Student: A tyrosine lies on a strand near the target's N terminus, in a site rich in phenylalanines. The target is a zinc-ribbon 15 domain-containing protein from Parvimonas, and the design is a 64-residue minibinder.

Target: MIIFYGSKVRSKKIGETKEECRCDHCNNTSIWTLYNDKRWFTLFFIPIFPFSSKKFLACPVCGWGIKVDDKNSDKIVPLVKLYDK

Starting binder: GPYYPDEYPVFDPNQDKYGYTRDEFREDDGSILIVETYKKDGKIIIDLTYKKKNKEYYFTIILN

Predicted starting complex, target first:
């Protein structure tokens, strides 16, 4: 039996900026979206469990953005409101 | 949102004369998921090791 395994990223919108932001990439002004990107282990192409996550703040018009990490979290988190479920 | 390419390594017991494979799924923060697949006692064993910072997590899947 051939065993297929791998990983797949699933992206979820978890919040947005409190104010509009100008995108340096596309020059549009918009509310930016905060994504939580989870990387799932897959077995036979089925997501089994997530083993990694990243947060990414992106312009909704062009998709350009910045990764949220420990170095910039203190500056980014106050600018964002999280969605309720 | 950002792109992460899918990766689909395979274990084929007919092509691996030792019946063992090891693959790594590395993250850009330095964390790693290690997948080791082999046959033991007529079963296929998939051992998963996840390393993040100073912590390791282990999980095993057994296919009969």
């Amino acid at each position: 039996m051939i065993i297929f395994y791998g990983s797949k990223v699933r992206s979820k919108k978890i919040g947005e900026t409190k104010e509009e932001c100008r995108c340096d990439h596309c020059n549009n002004t918009s509310i930016w979206t905060l994504y939580n990107d989870k990387r799932w282990f897959t077995l036979f192409f089925i997501p089994i469990f997530p083993f990694s996550s990243k947060k990414f703040l992106a312009c909704p018009v062009c998709g350009w953005g910045i990764k949220v990490d420990d170095k910039n979290s203190d500056k980014i988190v106050p600018l964002v409101k999280l969605y309720d479920k | 949102g950002p792109y992460y390419p899918d990766e689909y390594p395979v274990f084929d017991p007919n092509q691996d004369k030792y019946g063992y494979t090891r693959d790594e799924f590395r993250e850009d923060d330095g964390s790693i998921l290690i997948v080791e697949t082999y046959k033991k006692d007529g079963k296929i064993i998939i051992d998963l090791t996840y390393k993040k910072k100073n912590k390791e997590y282990y999980f095993t899947i057994i296919l009969n």

How do they meet?

Tutor: Every structure and binding outcome here is predicted, not measured. The binder's first strand pairs with the backbone of that tyrosine, target Tyr5, and of target Ile3. Its later strands cover target Phe41, Phe49 and Phe51. Every substitution is made in the best binder so far, the parent.

Student: Binder Phe25 rests on target Tyr5, Gly6 and Ser7, while binder Glu27 forms a salt bridge with target Arg39 and a hydrogen bond with target Ser52. Would Phe25Asp with Glu27Leu mature affinity?

Tutor: No, predicted affinity erodes, and no reliable pose emerges. Losing either the aromatic packing or the charge pair could be responsible.

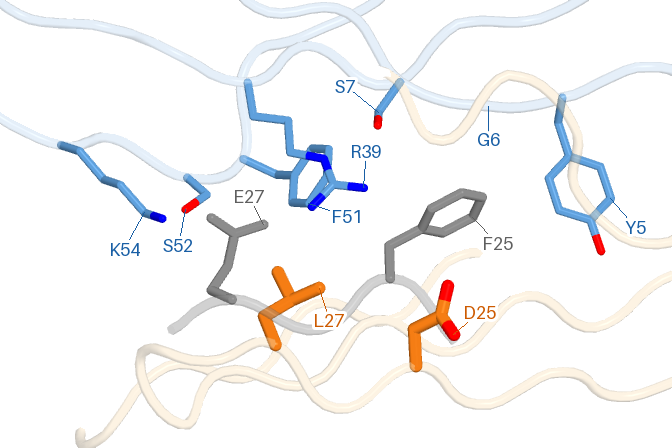
Glu27Leu and Phe25Asp near target Tyr5, Arg39 and Ser52, with old side chains gray, new ones orange and target residues blue. Dashes in these pictures mark polar contacts in a single prediction; the text follows the consensus of the predictions, so the two can differ.

Student: Binder Pro9 lies against target Tyr5 and pairs with its backbone. Is Pro9Phe a gain or a loss?

Tutor: A predicted gain, so it becomes the parent. Phe9 makes the same contacts, which leaves the cause open, though phenylalanine generally suits a strand better than proline.

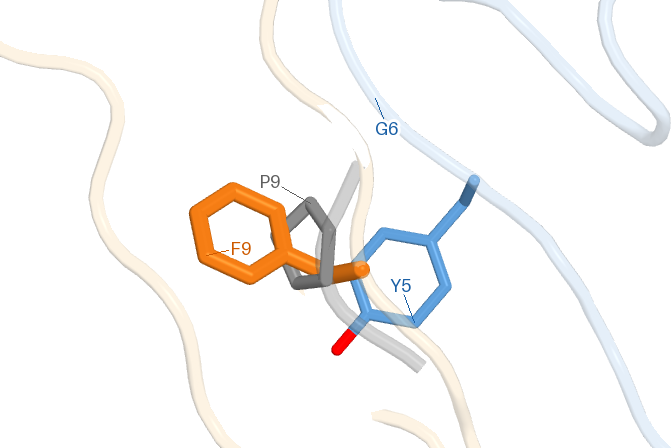
Pro9Phe beside target Tyr5 and Gly6.

Student: Binder Tyr3 grazes target Asp37, and binder Leu33 contacts target Phe41 and Phe51. Should I expect Tyr3Phe with Leu33Asp to boost binding?

Tutor: No, expect a steep decline. The variant has no dependable placement, plausibly because burying a carboxylate among aromatic rings is costly, although neither substitution is isolated.

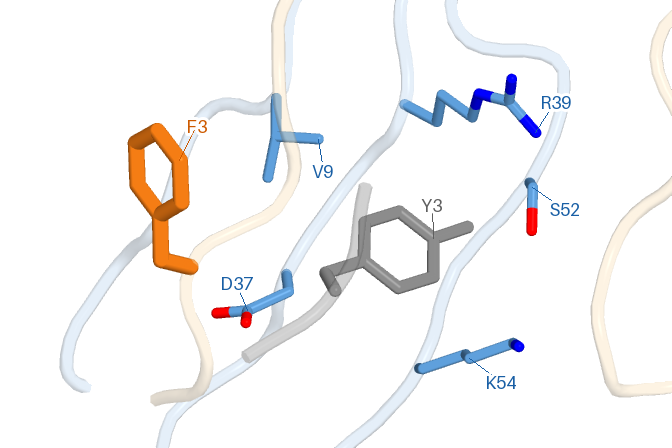
Tyr3Phe, overlaid on the parent's pose, near target Asp37 and Arg39.

Student: Binder Asp12 touches target Ile2, and binder Glu27 pairs with target Arg39. Does Asp12Val with Glu27Tyr leave binding intact?

Tutor: No, predicted binding is badly impaired, with no convincing complex. Both variants lacking Glu27 suffer, suggesting its salt bridge matters, but each carries another substitution.

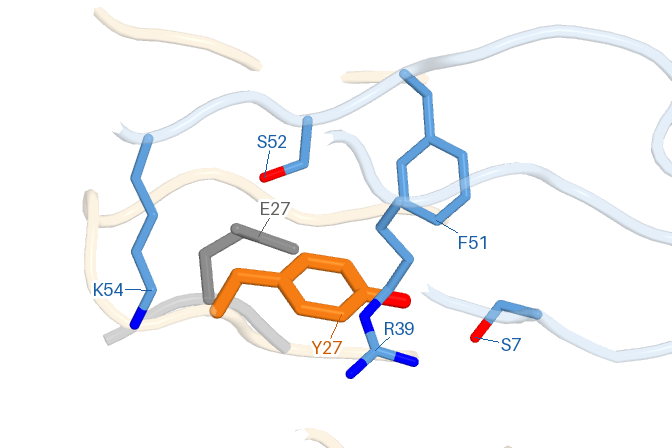
Glu27Tyr near target Arg39 and Ser52.

Student: Binder Phe25 now meets target Gly6, Ser7 and Phe51, and binder Leu48 meets target Phe41 and Phe49. What is the expected effect of Phe25Glu with Leu48Tyr?

Tutor: They are expected to diminish binding greatly, and the pose is uncertain. An acid may replace the ring poorly, or tyrosine may crowd the target's phenylalanines.

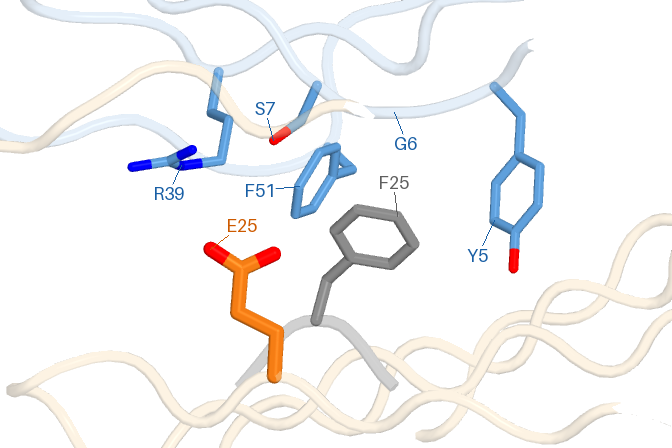
Phe25Glu near target Gly6, Ser7 and Phe51.

Student: Binder Ile46 leans on target Leu43. Can Ile46Val out-bind the parent?

Tutor: No, they tie in the prediction, so the parent stays. Val46 only brushes target Phe41, while binder Leu63 reaches target Ile3, perhaps compensating.

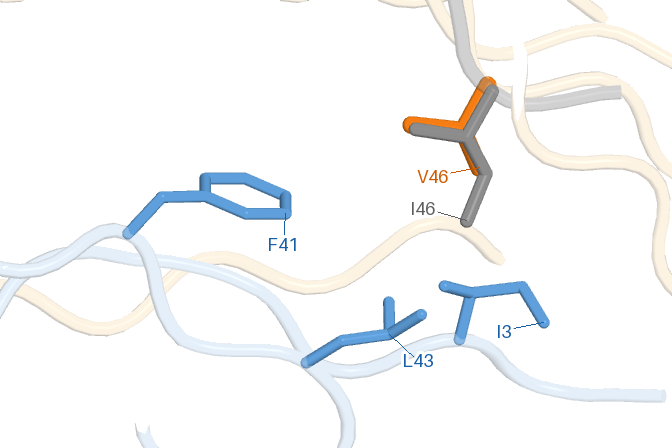
Ile46Val among target Ile3, Phe41 and Leu43.

Student: Binder Gly1 skims target Asp37 and Phe56, and binder Pro2 rests on that phenylalanine. Would Gly1Asp with Pro2Asp count as affinity maturation?

Tutor: No, computed affinity stays flat. Asp1 finds no lasting partner, while Asp2 makes a backbone hydrogen bond to target Lys54 and a salt bridge with target Lys67. These may merely offset the lost packing.

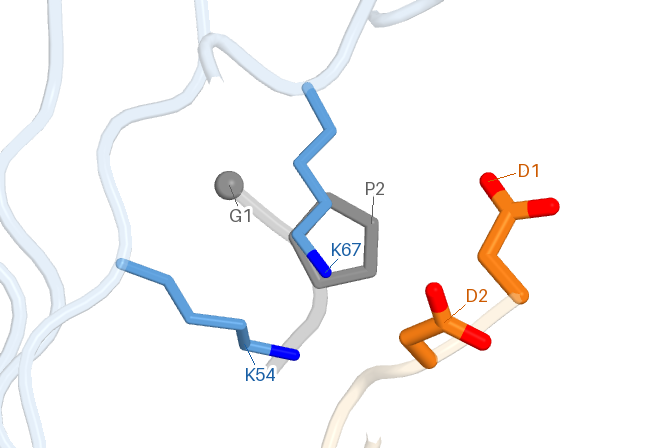
Pro2Asp and Gly1Asp near target Lys54 and Lys67, with the parent overlaid on the new pose.

Student: Binder Tyr4 lies against target Arg39, and binder Pro5 grazes target Ser7. Is Tyr4Gln with Pro5Asn a gain or a loss?

Tutor: Seemingly neither; the prediction is a wash. Gln4 has no stable contact, but Asn5 makes a backbone hydrogen bond to target Arg39 and binder Glu27 meets target Phe51, possibly an even trade.

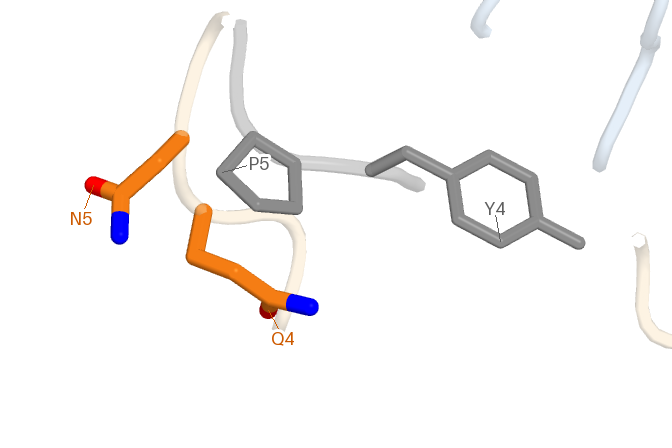
Tyr4Gln and Pro5Asn, with no target residue near enough to draw.

Student: Binder Ile44 contacts target Ile3, and binder Leu48 contacts target Phe41 and Phe49. Should Ile44Arg with Leu48Ala boost binding?

Tutor: No, expect a large decline, with no trustworthy pose. Adding charge and removing bulk could each spoil the fourth strand's hydrophobic face.

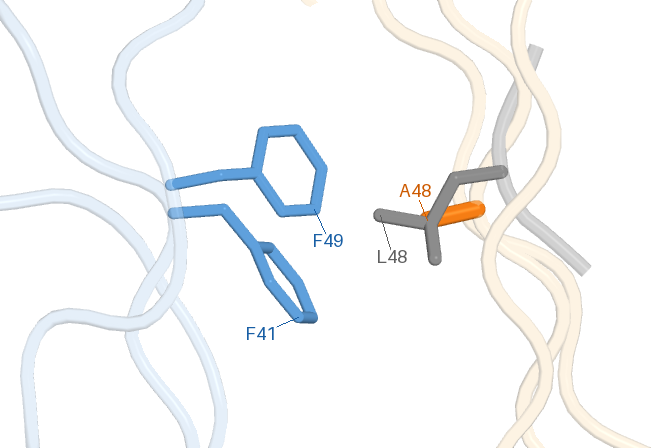
Leu48Ala beside target Phe41 and Phe49.

Student: Binder Tyr4 meets target Arg39, and binder Phe9 pairs with target Tyr5. Does Tyr4Val with Phe9Trp leave binding intact?

Tutor: No, it impairs modelled binding. Val4 scarcely reaches target Val9 and Arg39, while Trp9 keeps the pairing and packing. Thinner loop contact or an oversized ring might explain it.

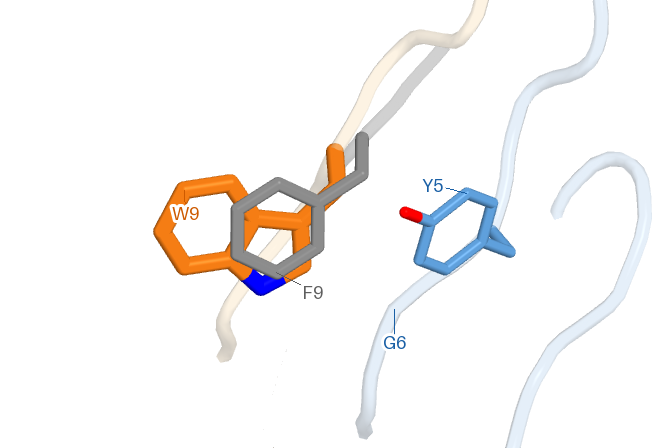
Phe9Trp beside target Tyr5 and Gly6.

Student: Binder Gly1 and Tyr3 both brush target Asp37. What effect is expected from Gly1Asp with Tyr3Asp?

Tutor: Diminished binding is expected. Asp1 sits near the like charge of target Asp37, Asp3 grazes target Lys54, and binder Asp28 loses its salt bridge to that lysine. Repulsion may contribute, but Gly1Asp is tolerated alongside Pro2Asp, so context seems to matter.

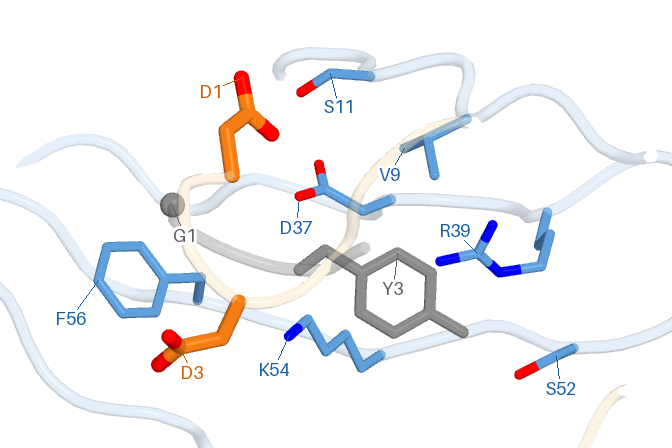
Tyr3Asp and Gly1Asp near target Asp37, Lys54 and Phe56.

Student: Binder Asp6 forms a salt bridge with target Lys8 and hydrogen-bonds to the backbone of target Val9. Can Asp6Pro out-bind the parent?

Tutor: No, a tie is predicted. Pro6 merely skims target Ser7, so those polar contacts appear dispensable.

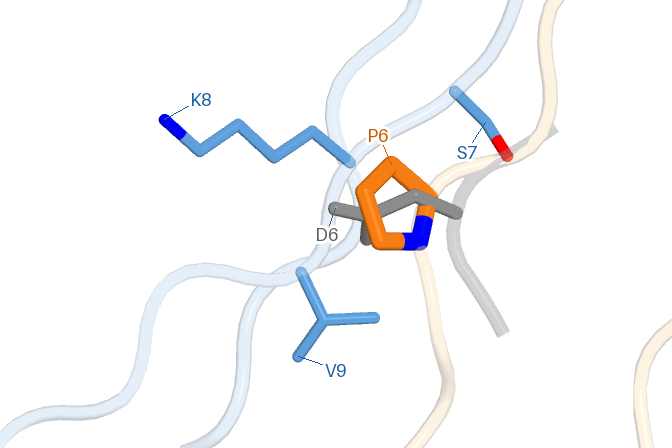
Asp6Pro near target Ser7, Lys8 and Val9.

Student: With binder Gly1 near target Asp37 and binder Asp6 paired to target Lys8, would Gly1Met with Asp6Tyr mature affinity?

Tutor: No, computed affinity erodes. Binder Met1 brushes target Gly63, and Tyr6 lies against target Lys8. Since Asp6Pro is tolerated, the missing salt bridge is a poor explanation, and the cause remains unclear.

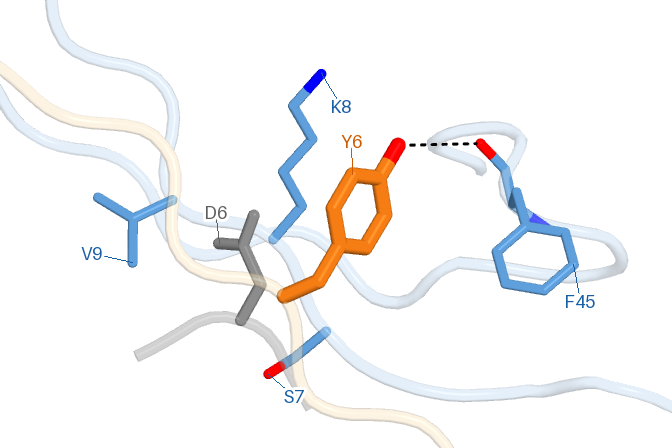
Asp6Tyr near target Lys8 and Phe45.

Student: Binder Tyr4 still rests on target Arg39. Is Tyr4Gln alone a gain or a loss?

Tutor: Neither, by prediction. Gln4 contacts target Val9 and Phe56 and hydrogen-bonds to target Asp37 and Lys54, while binder Asp6 loses its polar contacts. The loop seems to exchange one attachment for another.

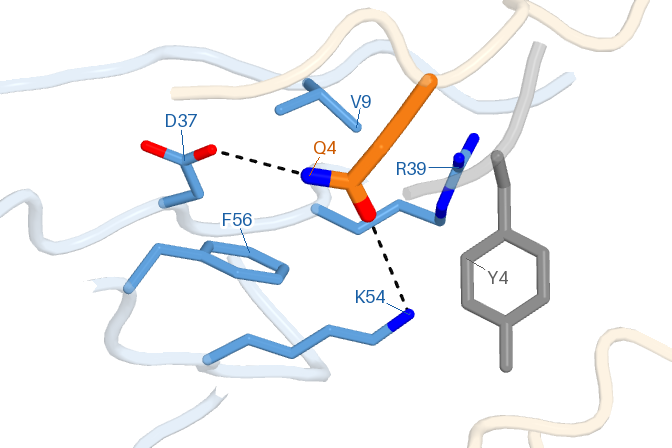
Tyr4Gln among target Val9, Asp37, Lys54 and Phe56.

Student: Binder Thr37 hardly reaches target Tyr5, while binder Tyr50 rests on target Phe51 and hydrogen-bonds to its backbone. Should I expect a boost from Thr37Leu with Tyr50Trp?

Tutor: Yes, a large boost is predicted, and this becomes the parent. Leu37 covers target Ile3 and Tyr5, and Trp50 keeps the old contacts while adding target Phe49. Binder Asp29 also engages target Ser52 and Ser53, though binder Thr21 loses its hydrogen bond to target Tyr5. Fuller hydrophobic coverage probably helps, but the credit cannot be divided.

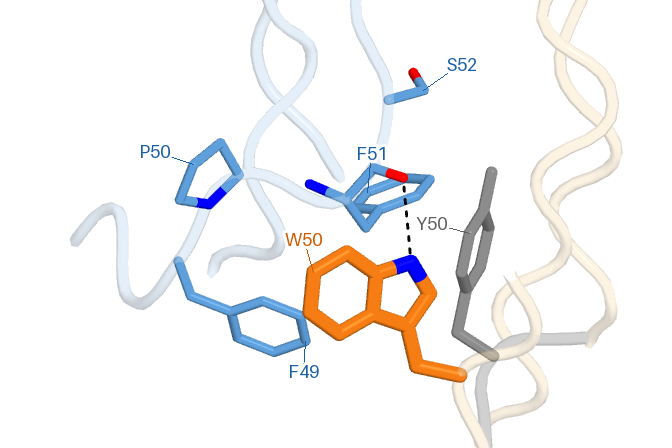
Tyr50Trp beside target Phe49 and Phe51.

Student: Binder Ser31 touches target Ser52 and hydrogen-bonds to the backbone of target Phe51. Can Ser31Thr out-bind the parent?

Tutor: No, they tie as modelled. Thr31 leans on target Phe51 without that bond. Binder Asp29 loses its serine contacts while binder Asp28 pairs with target Lys67, perhaps balancing out.

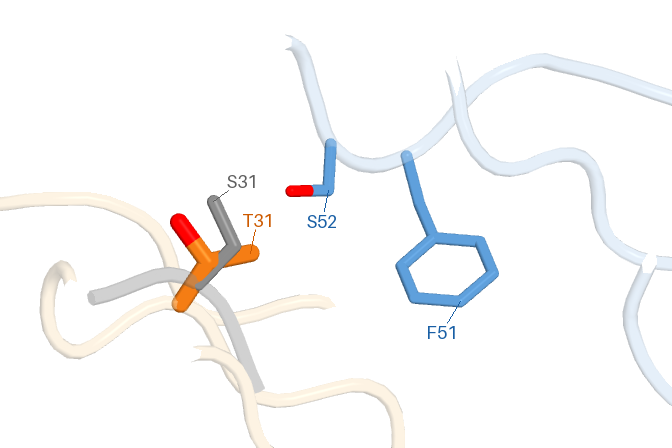
Ser31Thr beside target Phe51 and Ser52.

Student: Binder Leu33 spans target Phe41, Phe49 and Phe51, and binder Leu37 covers target Ile3 and Tyr5. Would Leu33Ile with Leu37Phe be affinity-maturing?

Tutor: No, predicted affinity erodes sharply. Ile33 loses target Phe41, while Phe37 keeps both partners. Both remain hydrophobic, so shape is the likely problem, whether altered branching or extra bulk.

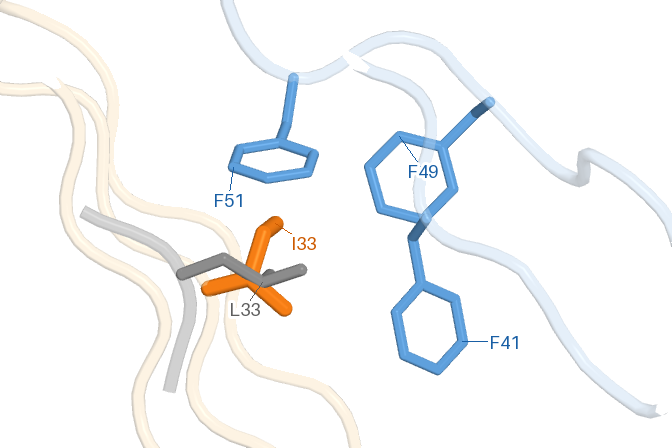
Leu33Ile among target Phe41, Phe49 and Phe51.

Student: Binder Glu7 hydrogen-bonds to target Ser7 and forms a salt bridge with target Arg39, while binder Asp23 hydrogen-bonds to target Tyr5. Is Glu7Pro with Asp23Val a gain or a loss?

Tutor: Seemingly a gain in predicted binding, and both enter the parent. Pro7 keeps only the backbone bond to target Ser7, Val23 lies against target Tyr5, and binder Tyr4 gains a hydrogen bond to target Asp37. Proline may stiffen the loop, or valine may be easier to bury than aspartate.

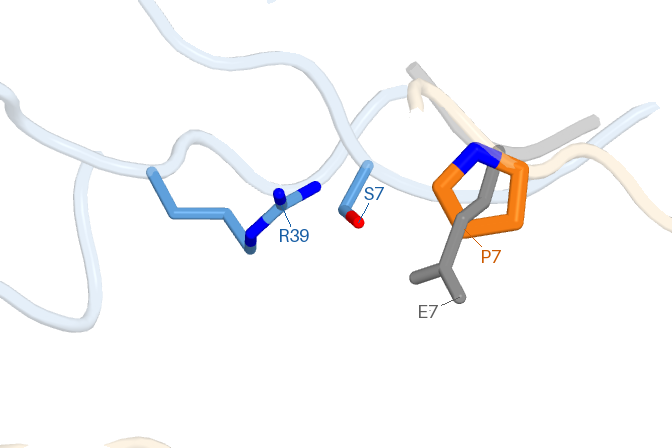
Glu7Pro near target Ser7 and Arg39.

Student: Binder Tyr8 contacts target Phe4 and Phe45, and binder Ile44 contacts target Met1 and Ile3. Should Tyr8Ile with Ile44Met boost binding?

Tutor: No, expect no change. Ile8 retains only target Phe45, and Met44 keeps both partners. New contacts from binder Ile46 to target Ile3 and binder Leu63 to target Phe44 may compensate.

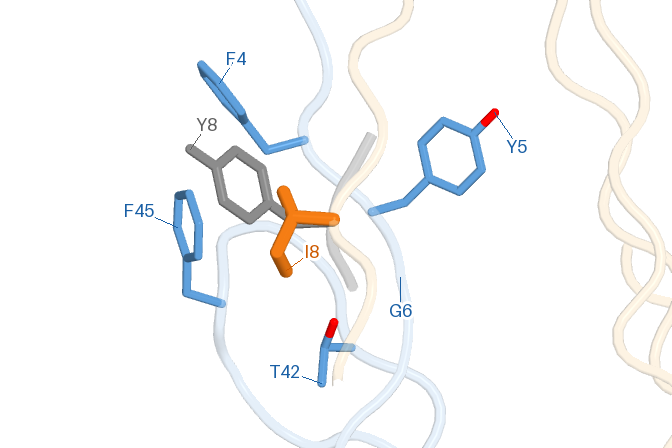
Tyr8Ile near target Phe4 and Phe45.

Student: Which design comes out best, and what does this target want?

Tutor: The best carries Pro9Phe, Thr37Leu, Tyr50Trp, Glu7Pro and Asp23Val. It has a confidently modelled interface and is predicted to bind far better than the start.

Final binder: GPYYPDPYFVFDPNQDKYGYTRVEFREDDGSILIVELYKKDGKIIIDLTWKKKNKEYYFTIILN

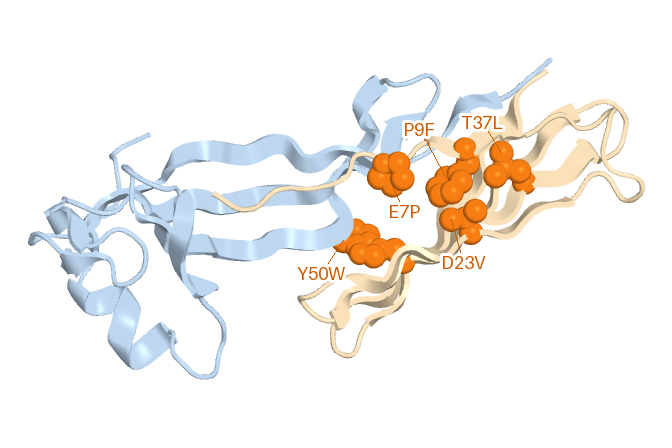
The final complex, with the target pale blue, the binder pale orange and side chains that differ from the start as orange spheres.

Tutor: The predictions favor backbone pairing from binder positions 7, 9 and 11 to target Ser7, Tyr5 and Ile3, with phenylalanine at 9 the only improvement isolated. They also favor a closely fitted hydrophobic face: binder Val23 and Leu37 around target Tyr5, binder Leu33, Leu48 and Trp50 against the target's phenylalanines, and isoleucine or methionine at binder position 44. Binder Phe25 and the salt bridge from binder Glu27 to target Arg39 look worth keeping.

The warnings come from paired substitutions, so they are tentative. Avoid charges at binder positions 25, 33 and 44, and reshaping the leucines at 33, 37 and 48. Expect little from extra polar contacts in the binder's N-terminal loop.